# Mutating a nanobody at its interface with a Paramecium BolA-like protein

The starting design was a 119-residue nanobody (VHH) modelled against a BolA-like protein from Paramecium. All structures and outcomes here came from computational prediction, and real binding may differ.

Target sequence: MNQIKYSFCKVRNLLLQKLTQDFTPEHLSIINESNLHSVPKGSETHFKITIVSNEFENKSHILRHRSIYQSIDNLKNDYKIHAIQITAKTSNEWQKSTEVNPTPSCRGGSKVKSS

Starting design: EVQLVESGGGVVQPGGSLRLSCAASGSTSTPNTMAWYRQAPGKQRELVALIFLDGTADSADSVKGRFTISRVNAKDTVYLQMNSLRPEDTALYYCYMAFRRSGRRLQYWGQGTLVTVSS

The predicted pose of the binder on its target:
Amino acid sequence: MNQIKYSFCKVRNLLLQKLTQDFTPEHLSIINESNLHSVPKGSETHFKITIVSNEFENKSHILRHRSIYQSIDNLKNDYKIHAIQITAKTSNEWQKSTEVNPTPSCRGGSKVKSS
Amino acid sequence: EVQLVESGGGVVQPGGSLRLSCAASGSTSTPNTMAWYRQAPGKQRELVALIFLDGTADSADSVKGRFTISRVNAKDTVYLQMNSLRPEDTALYYCYMAFRRSGRRLQYWGQGTLVTVSS
């Protein structure tokens, strides 16, 4: 009877809330990929984020990633988020291609499928 | 000026259903994001569900399978269908809409509609 106290996906929900408020995205996907790594069950340490926002217009991919990390910095520090794979596109880029960045091969024994 | 008007709150028994609606007035563009948040007495406001312009939706795990968010872009209206209600769903429910205009983010909140789940 501790399911309420174990807030599974709590970090995912906080990320969803923060990124939605800071970037007003047209699309946002946040996937907890911790199960692909050698971490305890229910961990929220590895995420794959796809975010589509016109906030990214005229910004390099480095600047887009920086702004996303600035938005979620407190969450990353307060919760043990180890890795975030980010695909950050404008609306026009998303219309041309919905390809997302692949999850890199894991360091430390994860099970990552090659494509 | 955009104003959000919620409706559909009320008192319902456990296991019951309610449908919340929220419409934007004074809007000249379609919101990028529409959402419902809730705040129970003594607790922080929390996200319940959201829906993006492309129709992609997500929700808090505590309401998954019971609550469904939907939007009608032509009316700038968002709905929350709440089924299998529990006493812990008792809260003031807030509508949220976010727009982008001329490079600015514009975020609006409703005044809230009260949902009480009690026998």

Residues are numbered sequentially along each chain, without an antibody numbering scheme.

The nanobody lay across a target helix, the loop after it and the start of a strand. Its framework residues Y37 and L47, with L50 of CDR2, covered the helix at L16, Q17, T20 and Q21. In CDR1, N32 and T33 hydrogen-bonded to the target backbone at T24 and P25. In CDR2, F52 rested on target residues P25 to L28, D54 hydrogen-bonded to H27, and D58 formed a salt bridge with R12. The CDR3 arginines R100 and R105 both paired with the target's E55.

Each trial was built on, and compared with, the best design up to that point, called the parent sequence. All mutations were in the binder.

## CDR1 and CDR3 around the target's T24

Trial 1. Once N32→T was introduced, the predicted interaction with the target remained about the same. The asparagine had leaned on the target's T24 and hydrogen-bonded to its backbone, whereas threonine lay against E26 instead. Either the new contact offset the loss, or the hydrogen bond contributed little at this stage. The starting design remained the parent.

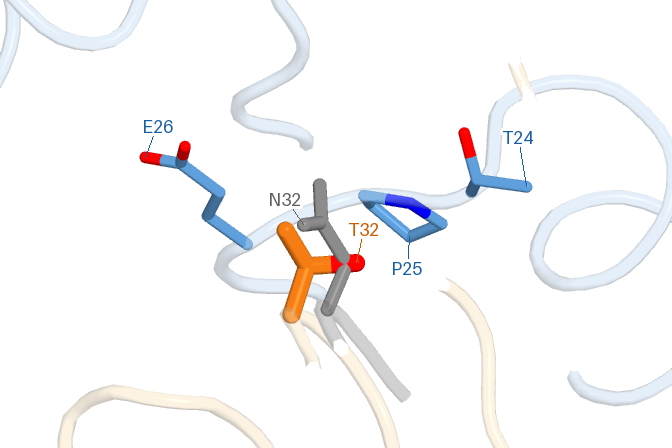
N32→T, with the old side chain in gray, the new one in orange, and target residues T24, P25 and E26 in blue. These views use one predicted model apiece and draw its polar contacts as dashes; the description keeps to bonds found in a majority of the models.

Trial 2. The short version for L50→Y with R100→T: likely worse binding. L50 had covered the target's L16 and T20, while R100 had touched T24 and formed a salt bridge with E55. The variant could not be placed on the target reliably. Tyrosine may have been too bulky for the helix face, and threonine cannot supply the charge, but the two effects could not be separated. Neither mutation was kept.

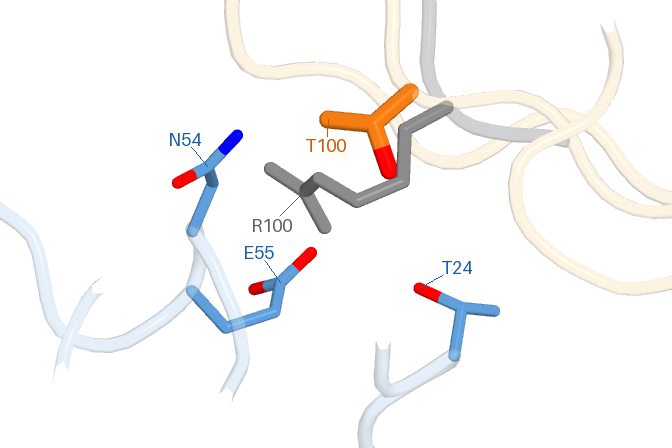
R100→T near target residues T24, N54 and E55.

Trial 3. In the N32→A variant, the modelled interaction with the target was preserved. Alanine cannot hydrogen-bond through its side chain, and it only grazed the target's T24 and P25. Together with trial 1, this suggested that the starting design depended little on N32. The parent was unchanged.

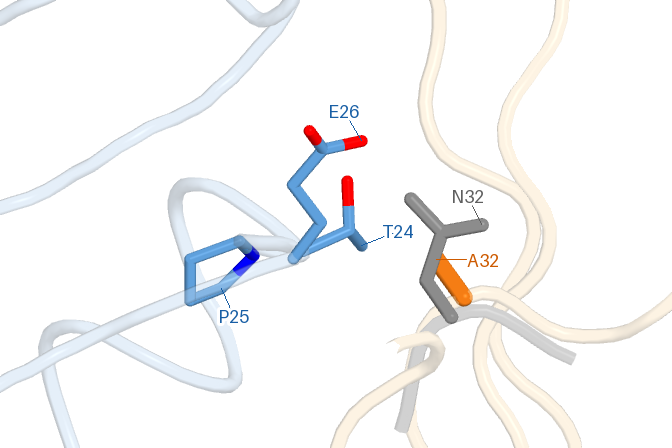
N32→A beside target residues T24, P25 and E26.

Trial 4. The R105→F variant was predicted to bind the target less strongly than the parent sequence. The arginine had run along the target's D22, F23 and T24, hydrogen-bonding to the D22 backbone and pairing with E55. With phenylalanine, no dependable binding arrangement emerged. A rigid, nonpolar ring was probably a poor match for a site lined with hydrogen-bond acceptors, and the mutation was dropped.

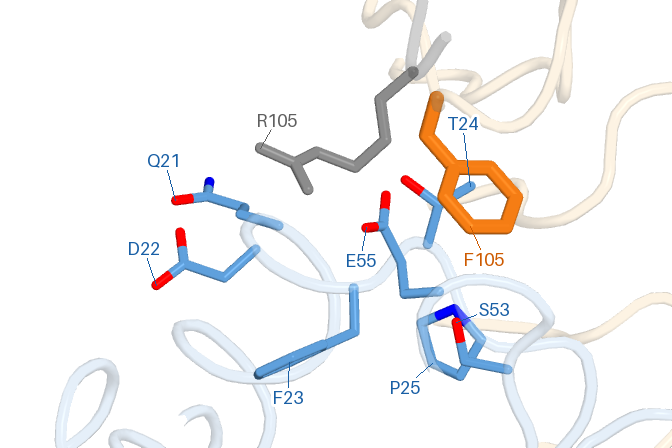
R105→F, with the variant laid onto the earlier design's pose, among target residues including D22, F23, T24 and E55.

## CDR2 and the base of CDR3

Trial 5. With L53→K and F99→V tried together, binding to the target rose, per the model. L53 had hardly reached the target's E26, but lysine formed a salt bridge with it. Binder position 99 only brushed T24, whether it held phenylalanine or valine. Placing a positive charge beside an acidic residue was the more visible explanation, although this trial did not isolate it. Both mutations entered the parent sequence.

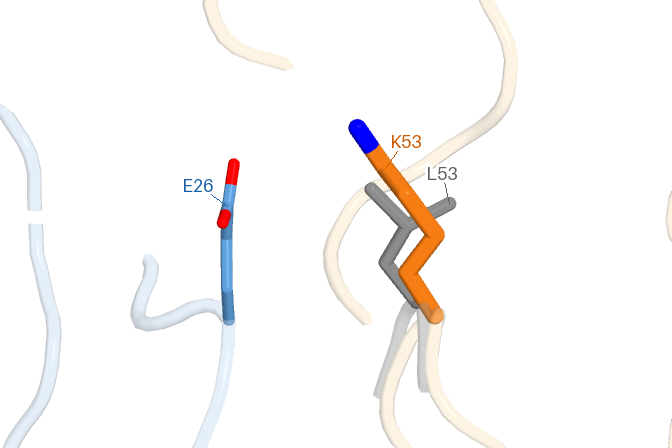
L53→K next to the target's E26.

Trial 6. Once D58→N and A98→S were introduced, the predicted interaction weakened, and the model no longer settled on a trustworthy complex. D58 had formed a salt bridge with the target's R12 and rested on L16, while A98 had only skimmed T24. Asparagine keeps the shape of aspartate without its charge, and serine adds a polar hydroxyl to a small side chain. Either could have been responsible, and both were discarded.

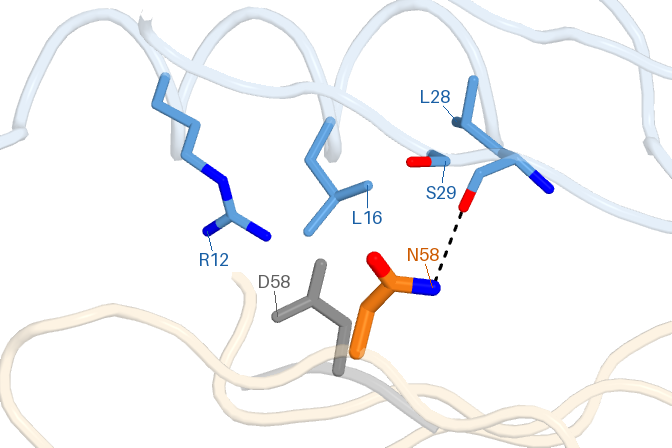
D58→N near target residues R12, L16, L28 and S29.

Trial 7. The short version for S59→A: likely no change in binding. This position hydrogen-bonded to the target's R12 through its backbone, which alanine did just as serine had. The salt bridge from binder K53 to target E26 disappeared without an evident cost, casting some doubt on its importance. The parent kept its serine.

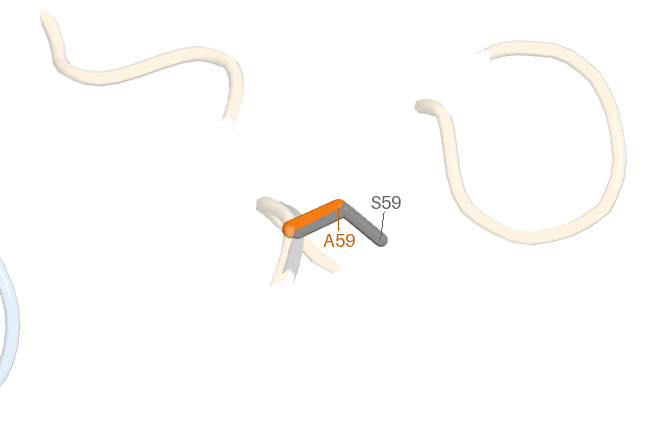
S59→A, with no target residue close enough to be drawn.

Trial 8. In the variant carrying F52→V and D58→F, the computed interaction was greatly weakened, with no reliable placement on the target. The F52 ring had spanned the target's P25, E26, H27 and L28, a surface valine is probably too small to cover. Phenylalanine at 58 also removed the charge that had paired with target R12. The loss belonged to the pair, which was rejected.

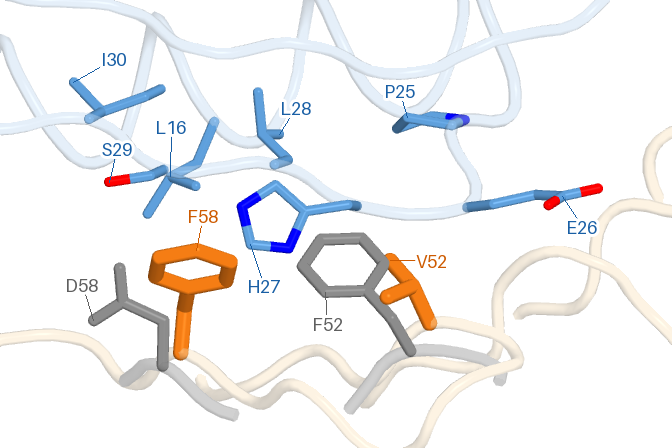
F52→V and D58→F along target residues including L16 and P25 to L28.

Trial 9. From the model, it seemed that the V99→N variant bound about as strongly as the parent sequence. Asparagine, like valine, made only glancing contact with the target's T24, so polarity here appeared to matter little. Elsewhere, binder K53 lost its salt bridge with target E26 and binder R100 came away from target N54, with no apparent penalty. Valine stayed.

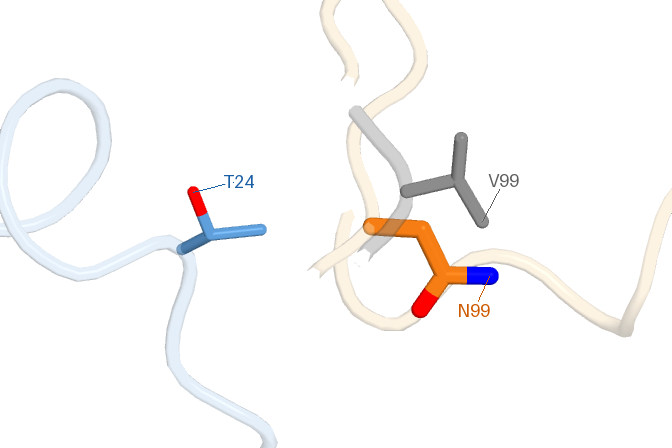
V99→N near the target's T24.

Trial 10. When A98→H was tried, predicted binding to the target dropped. Alanine had sat just within reach of the target's T24, and with histidine the position of the nanobody became uncertain. This single mutation showed that a residue with little contact can still be constrained. The site may favor a small, nonpolar side chain, and alanine was retained.

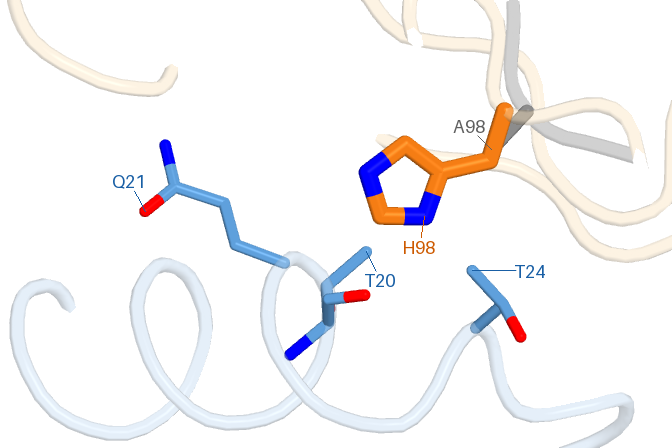
A98→H facing target residues T20, Q21 and T24.

## The target's E26–H27 strand and E55

Trial 11. Once D54→S and R105→N were introduced, the predicted interaction strengthened greatly. In the parent, D54 had only light contact with the target's E26 and H27. Serine hydrogen-bonded to the E26 backbone, including through its own main chain, and both lay against and hydrogen-bonded to H27. Its binder neighbors joined in, K53 with a backbone-to-backbone hydrogen bond to E26 and T56 with a hydrogen bond to H27. Removing a negative charge beside the acidic E26 plausibly let CDR2 settle against the strand.

At binder position 105, asparagine gave up the arginine's contacts with target D22, stayed against T24, and replaced the salt bridge to E55 with a hydrogen bond. A positive charge was therefore not essential there. The gain could not be divided between the mutations, and both were carried forward.

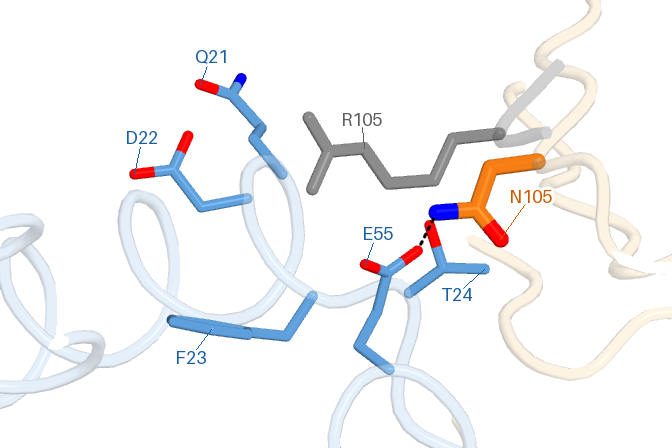
R105→N among target residues Q21, D22, F23, T24 and E55.

Trial 12. The short version for K53→L with S54→D, which restored both starting residues: likely worse binding. Leucine kept the lysine's backbone hydrogen bond and packing with the target's E26. Aspartate kept the contacts with H27 but lost the serine's hydrogen bonds to the E26 backbone. The visible damage thus lay at position 54, though losing the positive charge at 53 may also have counted. K53 and S54 stayed in the parent.

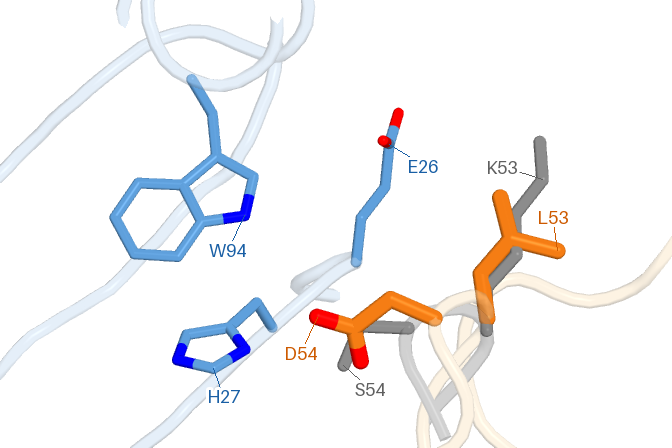
S54→D and K53→L near target residues E26, H27 and W94.

Trial 13. In the F52→A variant, the modelled interaction was severely weakened, and no convincing complex formed. In this parent, the ring had touched the target's L16 as well as P25 to L28, bridging helix and strand. A methyl group would leave that space largely empty. With nothing else changed, the result marked F52 as a likely anchor, and it was retained.

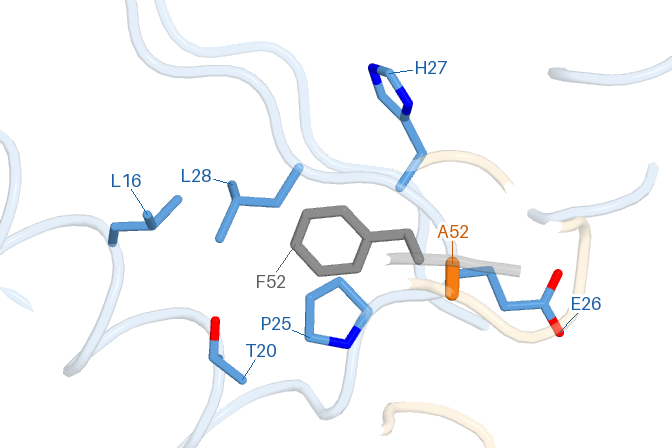
F52→A against target residues L16, T20 and P25 to L28.

## The binder loops around the target's T20, T24 and P25

Trial 14. The T33→V variant was predicted to bind the target more strongly than the parent sequence. Threonine had rested on the target's T20 and hydrogen-bonded to the P25 backbone. Valine, nearly the same shape with a methyl in place of the hydroxyl, gave up that bond and nestled against both T20 and P25. Nonpolar contact with the proline was apparently worth more than the hydrogen bond. V33 joined the parent.

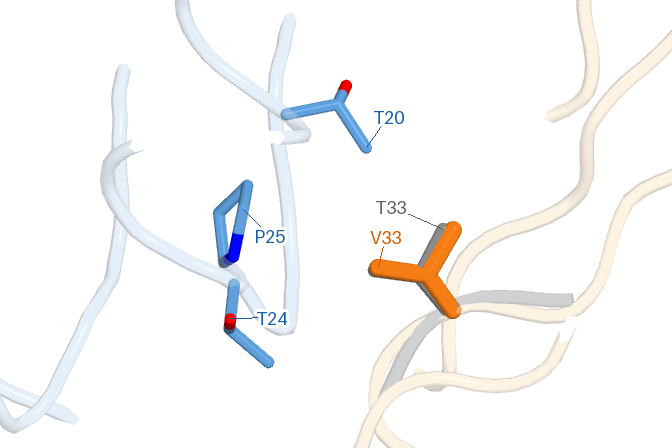
T33→V beside target residues T20, T24 and P25.

Trial 15. With F52→T and A98→M tried together, binding fell sharply, per the model, which found no dependable pose. F52 had covered the target's L16 and P25 to L28, and A98 now sat against T24. The pair shrank the anchor while enlarging a residue that seemed short of room. Both changes echoed earlier losses, but their shares were unknown, and neither was kept.

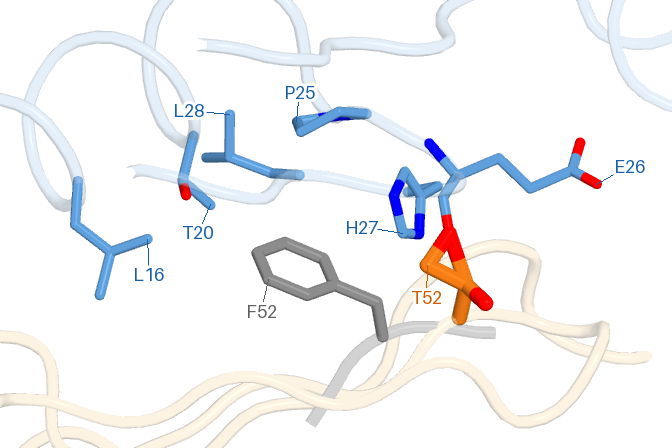
F52→T among target residues L16, T20 and P25 to L28.

Trial 16. Once N32→V was introduced, the predicted interaction weakened greatly and the nanobody shifted on the target. N32 had hydrogen-bonded to the target's T24 backbone while lying along T24, P25 and E26; valine touched only E26. Binder L47 gained contact with target Q17, but V33 left P25, K53 no longer lay against E26, and S54 lost its backbone-to-backbone bond with E26.

The similarly shaped threonine had been tolerated in trial 1. The difference may have reflected valine's lack of a polar group, or a parent whose closer fit now relied on N32. Asparagine was retained.

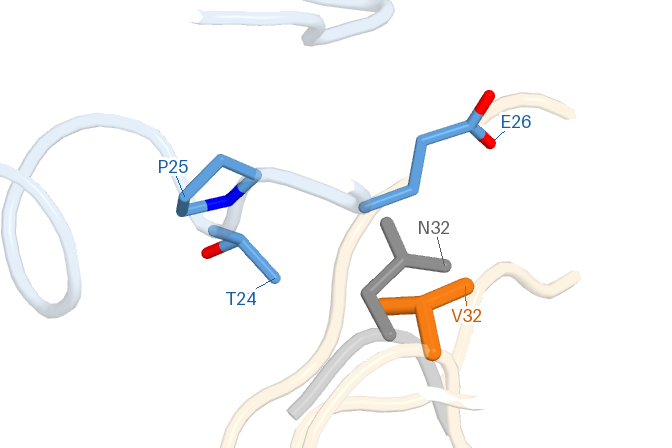
N32→V beside target residues T24, P25 and E26.

Trial 17. The short version for V99→F with R104→V: likely better binding. Phenylalanine, the starting residue at 99, brushed the target's T24 just as valine had, and neither residue at 104 held a lasting contact with the target. The contacts did not explain the gain, though an effect on the shape of CDR3 was possible. Both mutations were adopted.

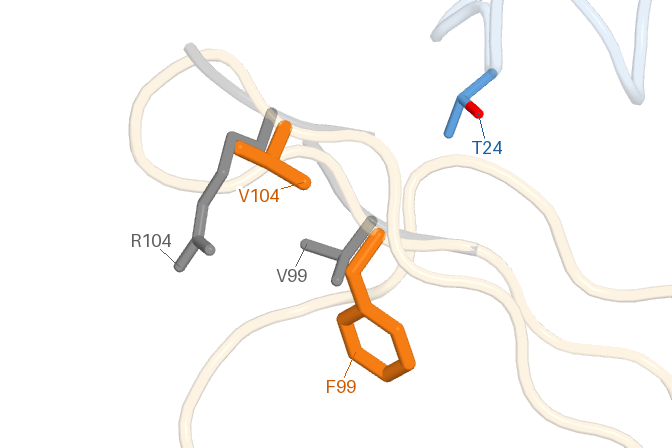
V99→F and R104→V, with the target's T24.

Trial 18. In the variant carrying L50→H and A98→Q, the computed interaction was much weaker. Histidine kept the leucine's contact with the target's L16 but lost T20. Glutamine, still against T24, reached T20 and hydrogen-bonded to its backbone, and binder N105 gained a hydrogen bond to T24. However, binder V33 came off T24, and Y37 lost its hold on the target's Q17 and Q21. The new polar contacts seemed to come at the expense of the fit against the helix, and the pair was rejected.

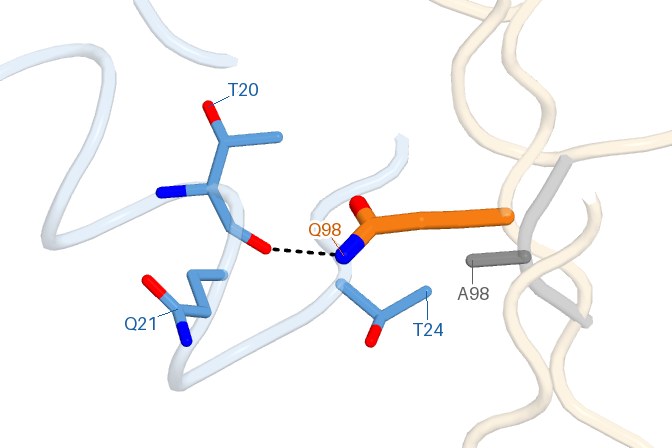
A98→Q facing target residues T20, Q21 and T24.

Trial 19. From the model, it seemed that the variant with N32→A and N105→P bound far less strongly than the parent sequence. Alanine still touched the target's T24 but lost the backbone hydrogen bond and the contacts with P25 and E26. Proline lost the hydrogen bond to E55 and scarcely met T24. Binder V33 also left T24, and a regained salt bridge from K53 to target E26 did not compensate. Alanine at 32 had been harmless in trial 3, but on a different parent, so proline could not be blamed alone. Neither mutation was kept.

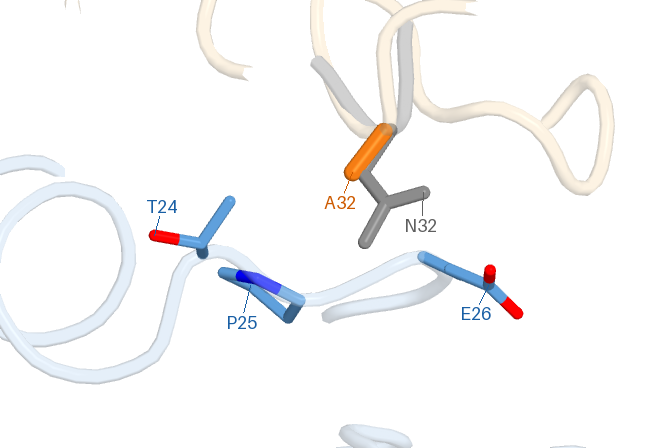
N32→A beside target residues T24, P25 and E26.

## What this target wants from a binder

The best design overall came from trial 17. It had a confidently modelled interface and was predicted to bind far better than the start. It carried T33→V, L53→K, D54→S, R104→V and R105→N, with position 99 back at phenylalanine.

Final design: EVQLVESGGGVVQPGGSLRLSCAASGSTSTPNVMAWYRQAPGKQRELVALIFKSGTADSADSVKGRFTISRVNAKDTVYLQMNSLRPEDTALYYCYMAFRRSGVNLQYWGQGTLVTVSS

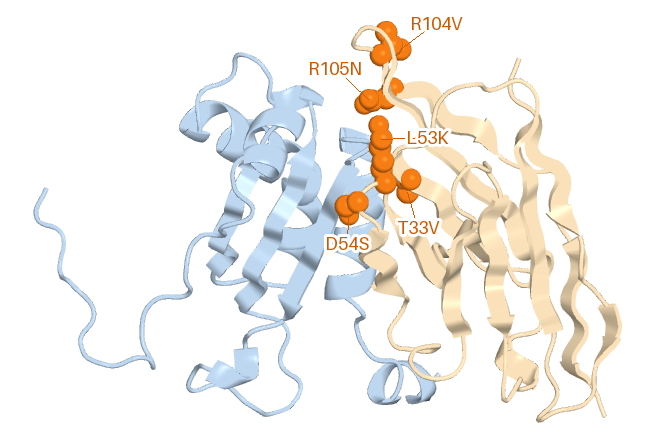
The whole final complex, with the target in pale blue, the binder in pale orange, and side chains that differ from the start as orange spheres.

The predictions favored a nonpolar center, with a large aromatic side chain at binder position 52 over the target's P25 to L28 and valine at 33 against T20, T24 and P25. Alanine at 98 and leucine at 50 were never bettered, although L50 was changed only in pairs. Framework residues Y37 and L47 held the target helix but were not tested.

Around that center, the predictions favored well-placed hydrogen bonds: small, neutral S54, flanked by K53 and T56, along the target's E26 and H27; N32 at the T24 backbone; and a polar residue such as N105 facing E55. The best design also kept D58 opposite the target's R12 and R100 opposite E55, though neither charge was tested alone. Binder positions 59 and 99 appeared more forgiving, and the salt bridge from K53 seemed dispensable.

The predictions argued against shrinking F52, enlarging A98, placing an acidic residue at 54 beside the target's E26, putting valine at 32, or using a nonpolar ring at 105. They also cautioned against assuming that a position tolerant in one parent will stay tolerant as the interface tightens.